# Side-chain swaps in a minibinder against a Bacilli group-specific protein

The target was a group-specific protein from Bacilli, possibly a single domain of it.

Target sequence: MTQSAYIKLVPASVKQNVTTDDIKSYFNYYKDITAKTGDLIDWKYDGSAFPYEIKEQENSLGKWFYLFSSKDRYHAILIGIDQEFIRNEAGTETEQTYIQITLTENSTVGDKGKANEFCKFLAKKLQGELHLFNGRVMYFYPRK

Starting binder sequence: NLVDMDEVFELAREATEKAEKISEVIALLARFYTAKAIGVDTPEAQREIREVMERMREIIRRN

Computed backbone of the complex, before any changes:
């Protein structure tokens, strides 16, 4: 069974559109910060905080990429960017960008744990509306 | 005989270009990578990959 989570970019978000390059940059920042934290607290965990290689091919047309691991505890996570039309409070139809994070049917406990971590990290950085794999919604921006 | 990986990726590109929603393509890619992990030479993986390819062709034809 394939499972997905979504980060919706809302008017309160840092930005209302993202590219795959933007998301890769957030992951590189994640790798840098978690490496520095590990050094400061003498992290001895043998698993990397980011145990994936980021892979994007030209055939994705800038719309998706995947995180791949050859390690036993991890397989892959797919990342996509798309838009949908929504009706705002003024009744005007507008375009909303979202990020889709998708687990494979053979995803491990490790993949699911990392996907949840990445969802929360990205939604926090973007101040977005996160729809988690279990259907729970988290808001990373002030609501009235 | 065995599925041509270049054909799979070309179909993925065309489906990505033409799909109304990327979520449909991503779901098929998730199935593809699951099948690859089983072992592409196995009958089970070959059957699944061929089904994924046909679903990509449907996306392309529909749009």
């Amino acid at each position: 069974m394939t499972q997905s989570a979504y980060i919706k970019l809302v008017p309160a978000s840092v930005k209302q559109n993202v590219t795959t390059d933007d998301i890769k940059s957030y992951f590189n920042y994640y790798k840098d910060i978690t490496a520095k934290t590990g050094d400061l607290i003498d992290w001895k965990y043998d698993g990397s905080a980011f145990p994936y290689e980021i892979k994007e091919q030209e055939n994705s047309l800038g719309k998706w990429f995947y995180l791949f691991s050859s390690k036993d505890r991890y397989h892959a996570i797919l990342i996509g960017i798309d838009q949908e039309f929504i009706r705002n409070e003024a009744g005007t139809e507008t375009e909303q960008t979202y990020i889709q994070i998708t687990l494979t049917e053979n995803s491990t406990v490790g993949d699911k744990g990392k996907a949840n971590e990445f969802c929360k990290f990205l939604a926090k950085k973007l101040q977005g509306e996160l729809h988690l794999f279990n259907g729970r919604v988290m808001y990373f921006y002030p609501r009235k | 005989n065995l599925v041509d990986m270049d054909e799979v990726f070309e179909l993925a590109r065309e489906a990505t270009e033409k799909a109304e929603k990327i979520s449909e393509v991503i779901a098929l890619l998730a199935r593809f990578y699951t099948a690859k992990a089983i072992g592409v030479d196995t009958p089970e993986a070959q059957r699944e990959i061929r089904e994924v390819m046909e679903r990509m062709r449907e996306i392309i034809r529909r749009n």

All structures and binding effects here came from computation, and none was measured.

1. The binder swaps V8A and T34V were predicted to impair binding severely relative to the starting design, the first reference. No reliable complex emerged. T34 had hydrogen-bonded to target N106 and the backbone of target E105, which a valine side chain cannot do. V8 had no lasting target contact but may have supported the binder's fold, so either swap could have been responsible.

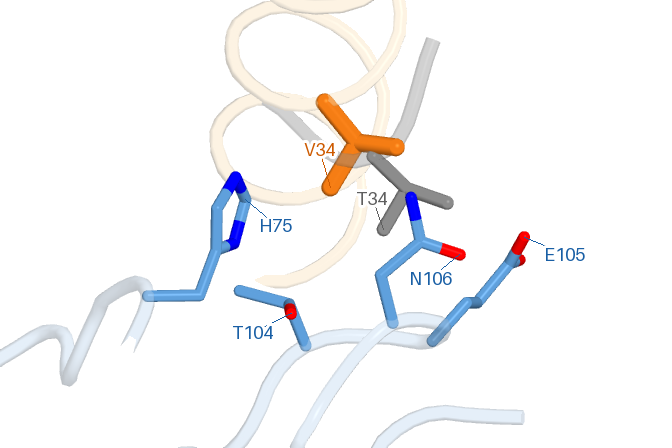
T34V is shown near target H75, T104, E105 and N106, with the old side chain gray, the new one orange and target residues blue. Dashes in these pictures mark polar contacts in a single prediction; only those that persist from model to model count as bonds in the text.

2. With E17W, S23T and A30N, the variant greatly underperformed in silico and could not be placed with confidence. In the reference, E17 on helix 1 lay against target L61, while on helix 2, S23 grazed target D82 and Q100 and A30 met target T104. All three swaps added bulk, making crowding a plausible cause.

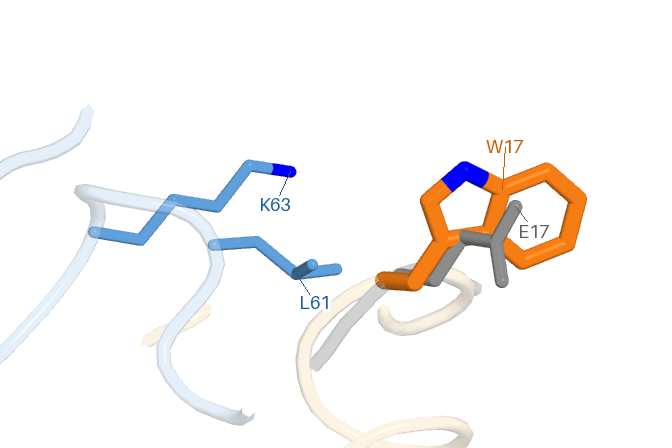
E17W is shown beside target L61 and K63, with the variant overlaid on the reference pose.

3. The pair I26T and L29I was expected to hurt binding badly. Its binding mode was unresolved. On helix 2, I26 had rested on target L78 and T102, and L29 on target W64. A smaller, polar threonine and a differently branched isoleucine probably matched this largely hydrophobic surface less well.

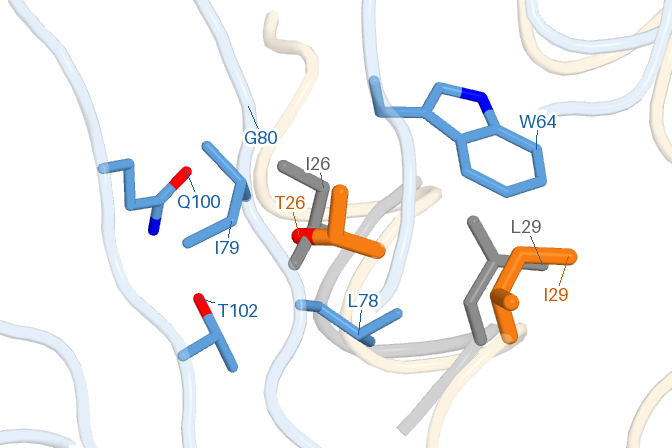
I26T and L29I are shown with target W64, L78, Q100 and T102.

4. Combining A27M with A30K strongly impaired predicted binding, leaving no dependable pose. A27 had only brushed target T2, and A30 had sat against target T104. Long side chains here may have held helix 2 away from the target, and partly burying a lysine charge would add to the cost.

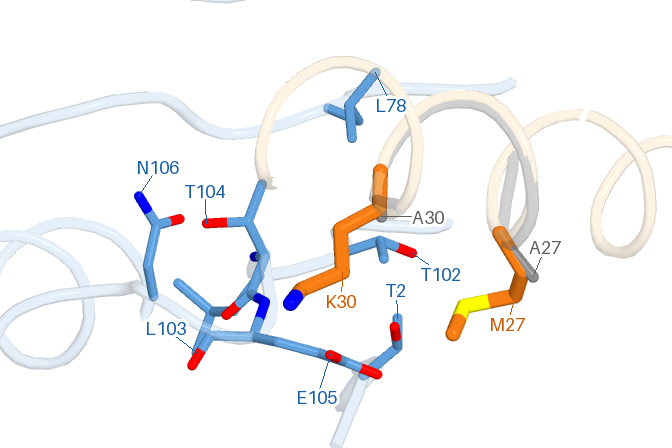
A30K and A27M are overlaid on the reference pose near target T2, L78, T102 and T104.

5. A variant carrying A12G, E17N and A37I underperformed by a wide margin in silico, and its placement was uncertain. A12 and A37 had lightly touched target N59 and N106, respectively, and E17 had leaned on target L61. Glycine could have destabilized helix 1, although its effect was not separated from the others.

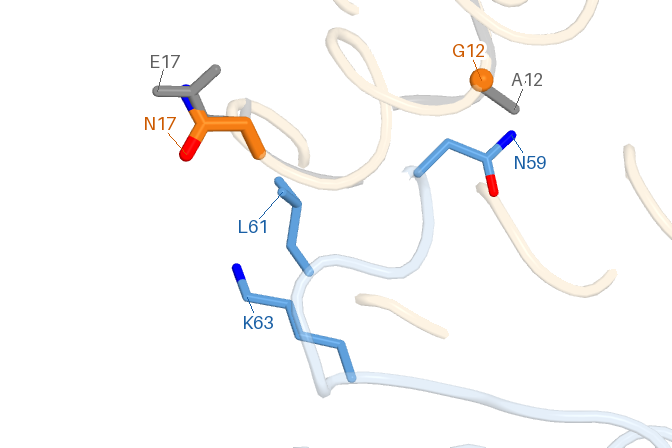
E17N and A12G are shown with target N59, L61 and K63.

6. Together, A12L, Y33L and R55G were predicted to improve binding greatly, and this variant became the reference. L12 reached the ring of target W64, whereas alanine had merely grazed target N59. L33 kept the tyrosine's contacts with target Y66 and L78, and position 55 on helix 3 had no steady target contact before or after. Binder T16 gained a backbone hydrogen bond to target K63, and K21 gained a salt bridge to target D82 and a hydrogen bond to target Y98, while A30 lost its packing against target T104. A better hydrophobic fit seemed the likely explanation, but no single swap could be credited.

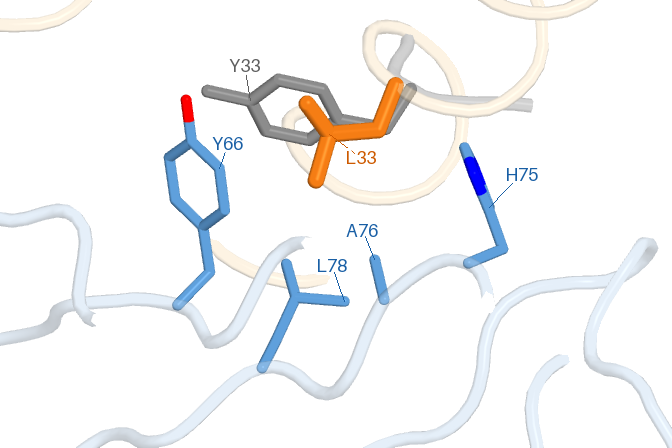
Y33L is shown among target Y66, H75, A76 and L78.

7. The helix 1 swaps L12Y, T16H and E17V were expected to hurt considerably. No convincing complex was obtained. T16 had nestled among target S60, L61 and K63 and hydrogen-bonded to target K63 and W64, with L12 against target W64 and E17 against target L61. Two new rings may have been too much for this close-fitting patch.

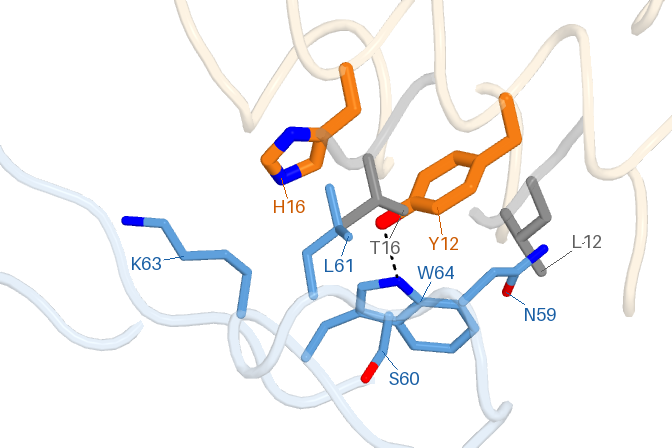
T16H and L12Y are shown with target N59, S60, L61, K63 and W64.

8. With F9D and T34V, the variant outperformed the reference in silico and replaced it. D9 kept the hydrogen bond from its backbone to target N59. V34 still lay against target N106, though without the threonine's hydrogen bond. These contacts did not explain the gain; perhaps aspartate suited an exposed position better than phenylalanine. The result also suggested that variant 1 had suffered from V8A, or that the effect of T34V depended on its background.

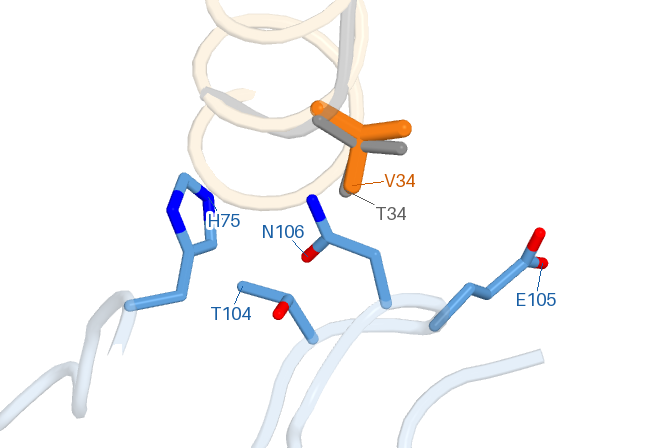
T34V is shown beside target H75, T104, E105 and N106.

9. Introducing S23Q, L29F and A30G was predicted to impair binding. Q23 settled against target Q100, and F29 added target Y66 to the leucine's partners, target W64 and L78. However, G30 nearly lost touch with target L78, and the polar links from D9 to target N59 and from K21 to target D82 and Y98 disappeared. The added packing may have shifted the binder at their expense.

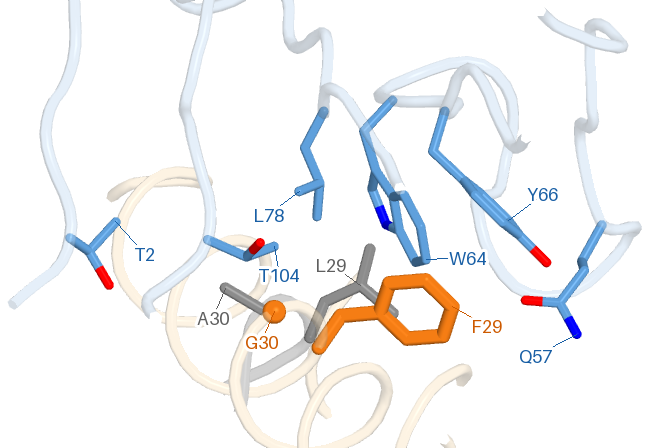
L29F and A30G are shown with target W64, Y66, L78 and T104.

10. R13M plus A30V underperformed heavily in silico. M13 touched target N59 and L61 as arginine had, and V30 contacted target T104 in addition to L78. Binder L12 also reached target N59, but the hydrogen bonds from D9 to target N59 and from K21 to target Y98 were lost. Branched valine may have wedged the surfaces apart, though the contact changes seemed modest for so large a drop.

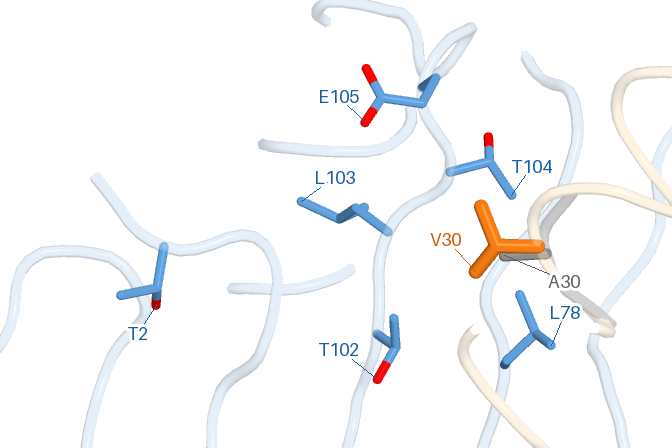
A30V is shown near target T2, L78, T102 and T104.

11. At the same positions, R13L and A30M were expected to hurt binding severely, and no trustworthy pose resulted. R13 had lain along target N59 and L61, and A30 against target L78. Every larger residue tried at binder position 30 had accompanied a steep decline, suggesting limited room, although none was tested alone.

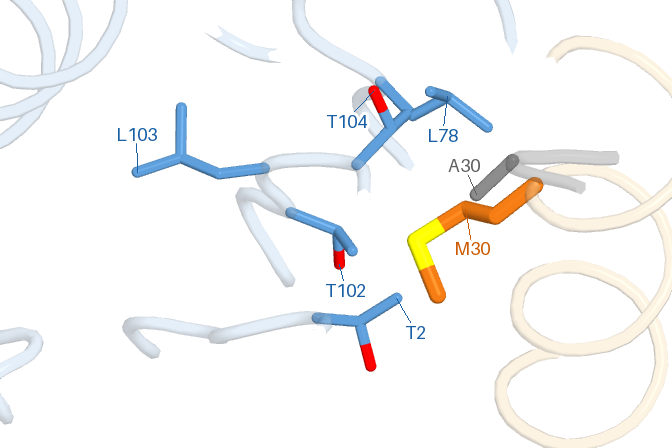
A30M is shown near target T2, L78, T102 and T104.

12. The set T16L, L33V and V34S sharply impaired predicted binding. L16 kept the backbone bond to target K63 and touched target S60 and W64. Lacking a hydroxyl, it lost the hydrogen bond to W64, and it also stopped packing against target L61 and K63. Binder L12 came off target W64, and K21 released target D82 and Q83. S34 only skimmed target T104 and N106. New contacts, including V33 with target W64 and A37 with target F68, apparently did not compensate.

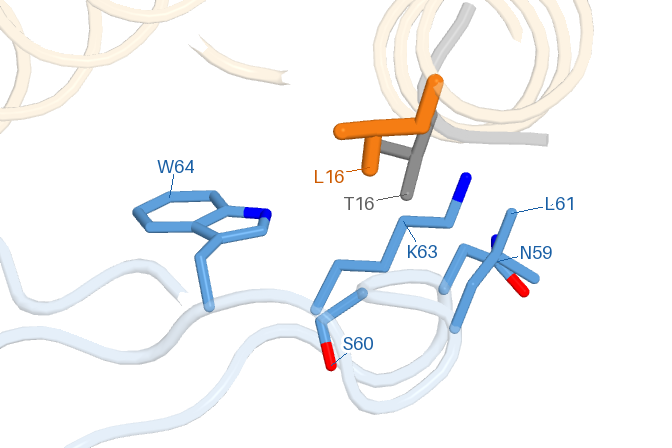
T16L is shown with target N59, S60, L61, K63 and W64.

13. A variant with L12W and L33Y underperformed the reference in silico. W12 made only glancing contact with target N59 and W64, where leucine had sat against the W64 ring. Y33 left target Y66 and L78 for target F68, H75 and A76, hydrogen-bonding to the H75 backbone. Binder I22 and L29 lost their packing with target W64 and L78, respectively. The large rings appeared to fit the hydrophobic patch less well than leucines.

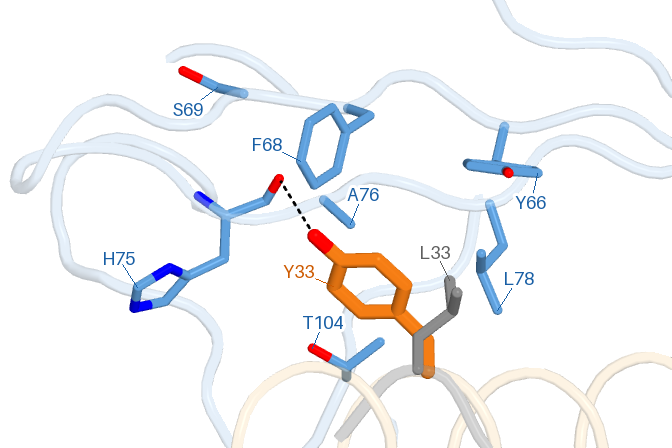
L33Y is shown among target Y66, F68, H75, A76 and L78.

14. The swaps D9E, K21R and L33I left predicted binding essentially unchanged, so the reference was kept. E9 retained the backbone bond to target N59, and I33 still covered target Y66 and L78. In the binder's loop, R21 preserved the salt bridge to target D82 and the bond to the target Q83 backbone, but not the bond to target Y98. Conserving charge and hydrophobic character seemed sufficient.

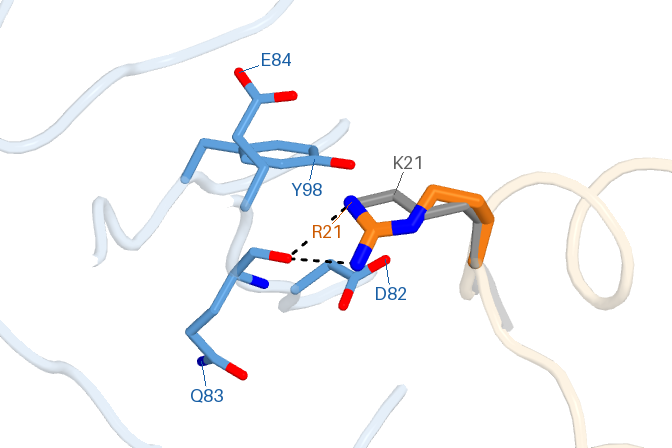
K21R is shown with target D82, Q83, E84 and Y98.

15. R13E, T16D and A37S were together expected to hurt greatly. The binder found no well-defined position on the target. R13 and T16 had lined the target stretch around N59 and L61, while A37 had brushed target H75 and N106. The added negative charge may have been repelled by nearby target E58, or been costly to bury at position 16.

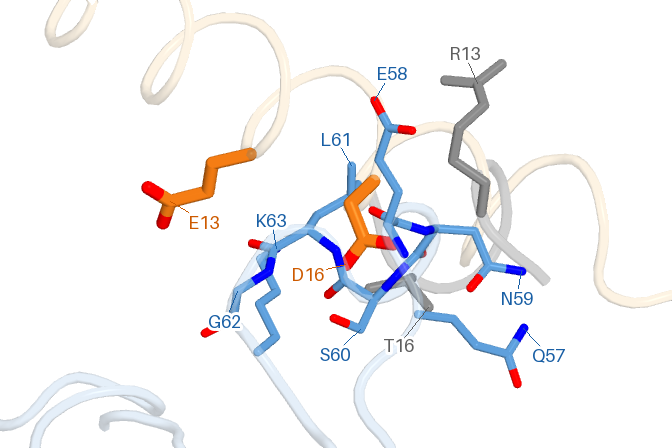
T16D and R13E are overlaid on the reference pose near target E58, N59, S60, L61 and K63.

16. Pairing L33I with T42S made little difference in silico, and neither swap was carried forward. I33 again contacted target Y66 and L78, while loop position 42 made no sustained target contact. Binder R13 gained a salt bridge to target E58 and V34 reached target T104, without evident benefit. As in variant 14, isoleucine appeared to stand in for leucine.

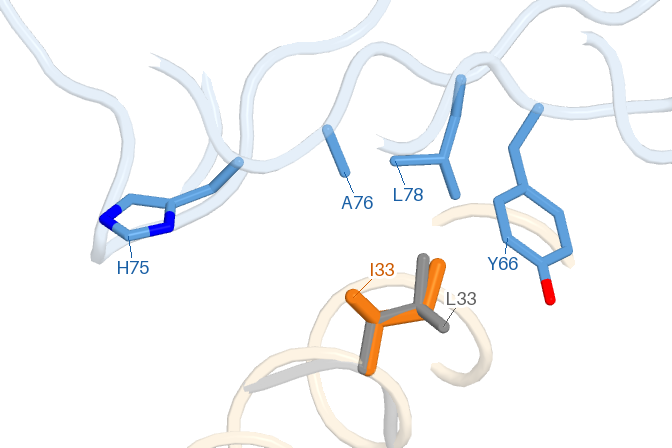
L33I is shown among target Y66, H75, A76 and L78.

17. The combination of K21H and S23N was predicted to impair binding drastically, with no credible bound arrangement. K21 had engaged target D82, Q83 and Y98, while S23 had lightly met target D82 and Q100. Histidine, shorter than lysine or arginine and mostly neutral, probably could not sustain the salt bridge, though the larger N23 may also have contributed.

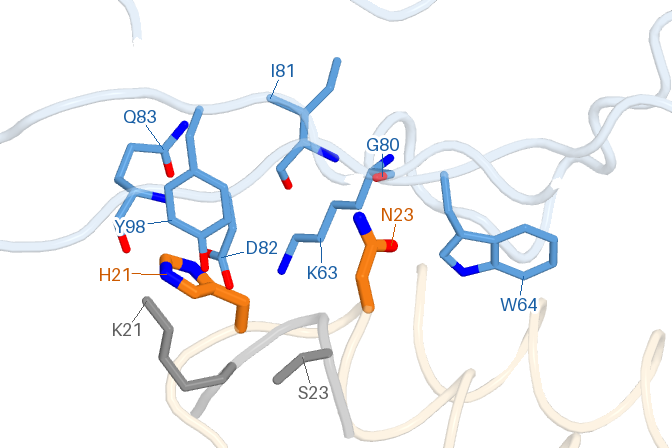
K21H and S23N are overlaid on the reference pose near target W64, D82, Q83 and Y98.

The best design overall was variant 8, carrying F9D, A12L, Y33L, T34V and R55G. It far outperformed the starting design in silico, and its interface was modelled with confidence.

Final binder sequence: NLVDMDEVDELLREATEKAEKISEVIALLARFLVAKAIGVDTPEAQREIREVMEGMREIIRRN

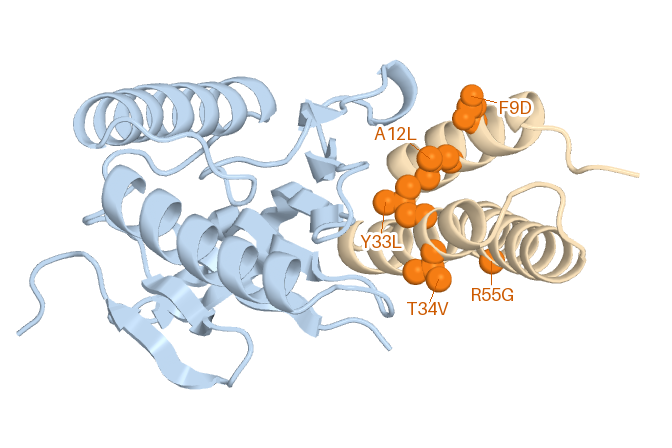
The whole final complex is shown with the target pale blue, the binder pale orange and the side chains that differ from the start as orange spheres.

Against this target, the predictions favored medium-sized aliphatic side chains over the strand surface formed by target W64, Y66 and L78. Binder L12, I22, I26, L29 and L33 supplied them, with isoleucine also accepted at 33 and a small alanine preferred at 30. Polar anchors completed the site: a compact threonine at binder position 16, hydrogen-bonded to target W64, and a long, positive lysine or arginine at 21, paired with target D82. At the edges, binder R13 and E17 rested on target L61 and V34 on target N106, while position 9 bonded through its backbone and accepted either acidic residue.

The predictions disfavored large aromatics at binder positions 12, 29 and 33, extra bulk at 30, larger or charged residues at 16, and histidine at 21. Because the swaps came in groups, these preferences remained inferences. Extra packing did not help predicted binding when it came with the loss of existing polar links.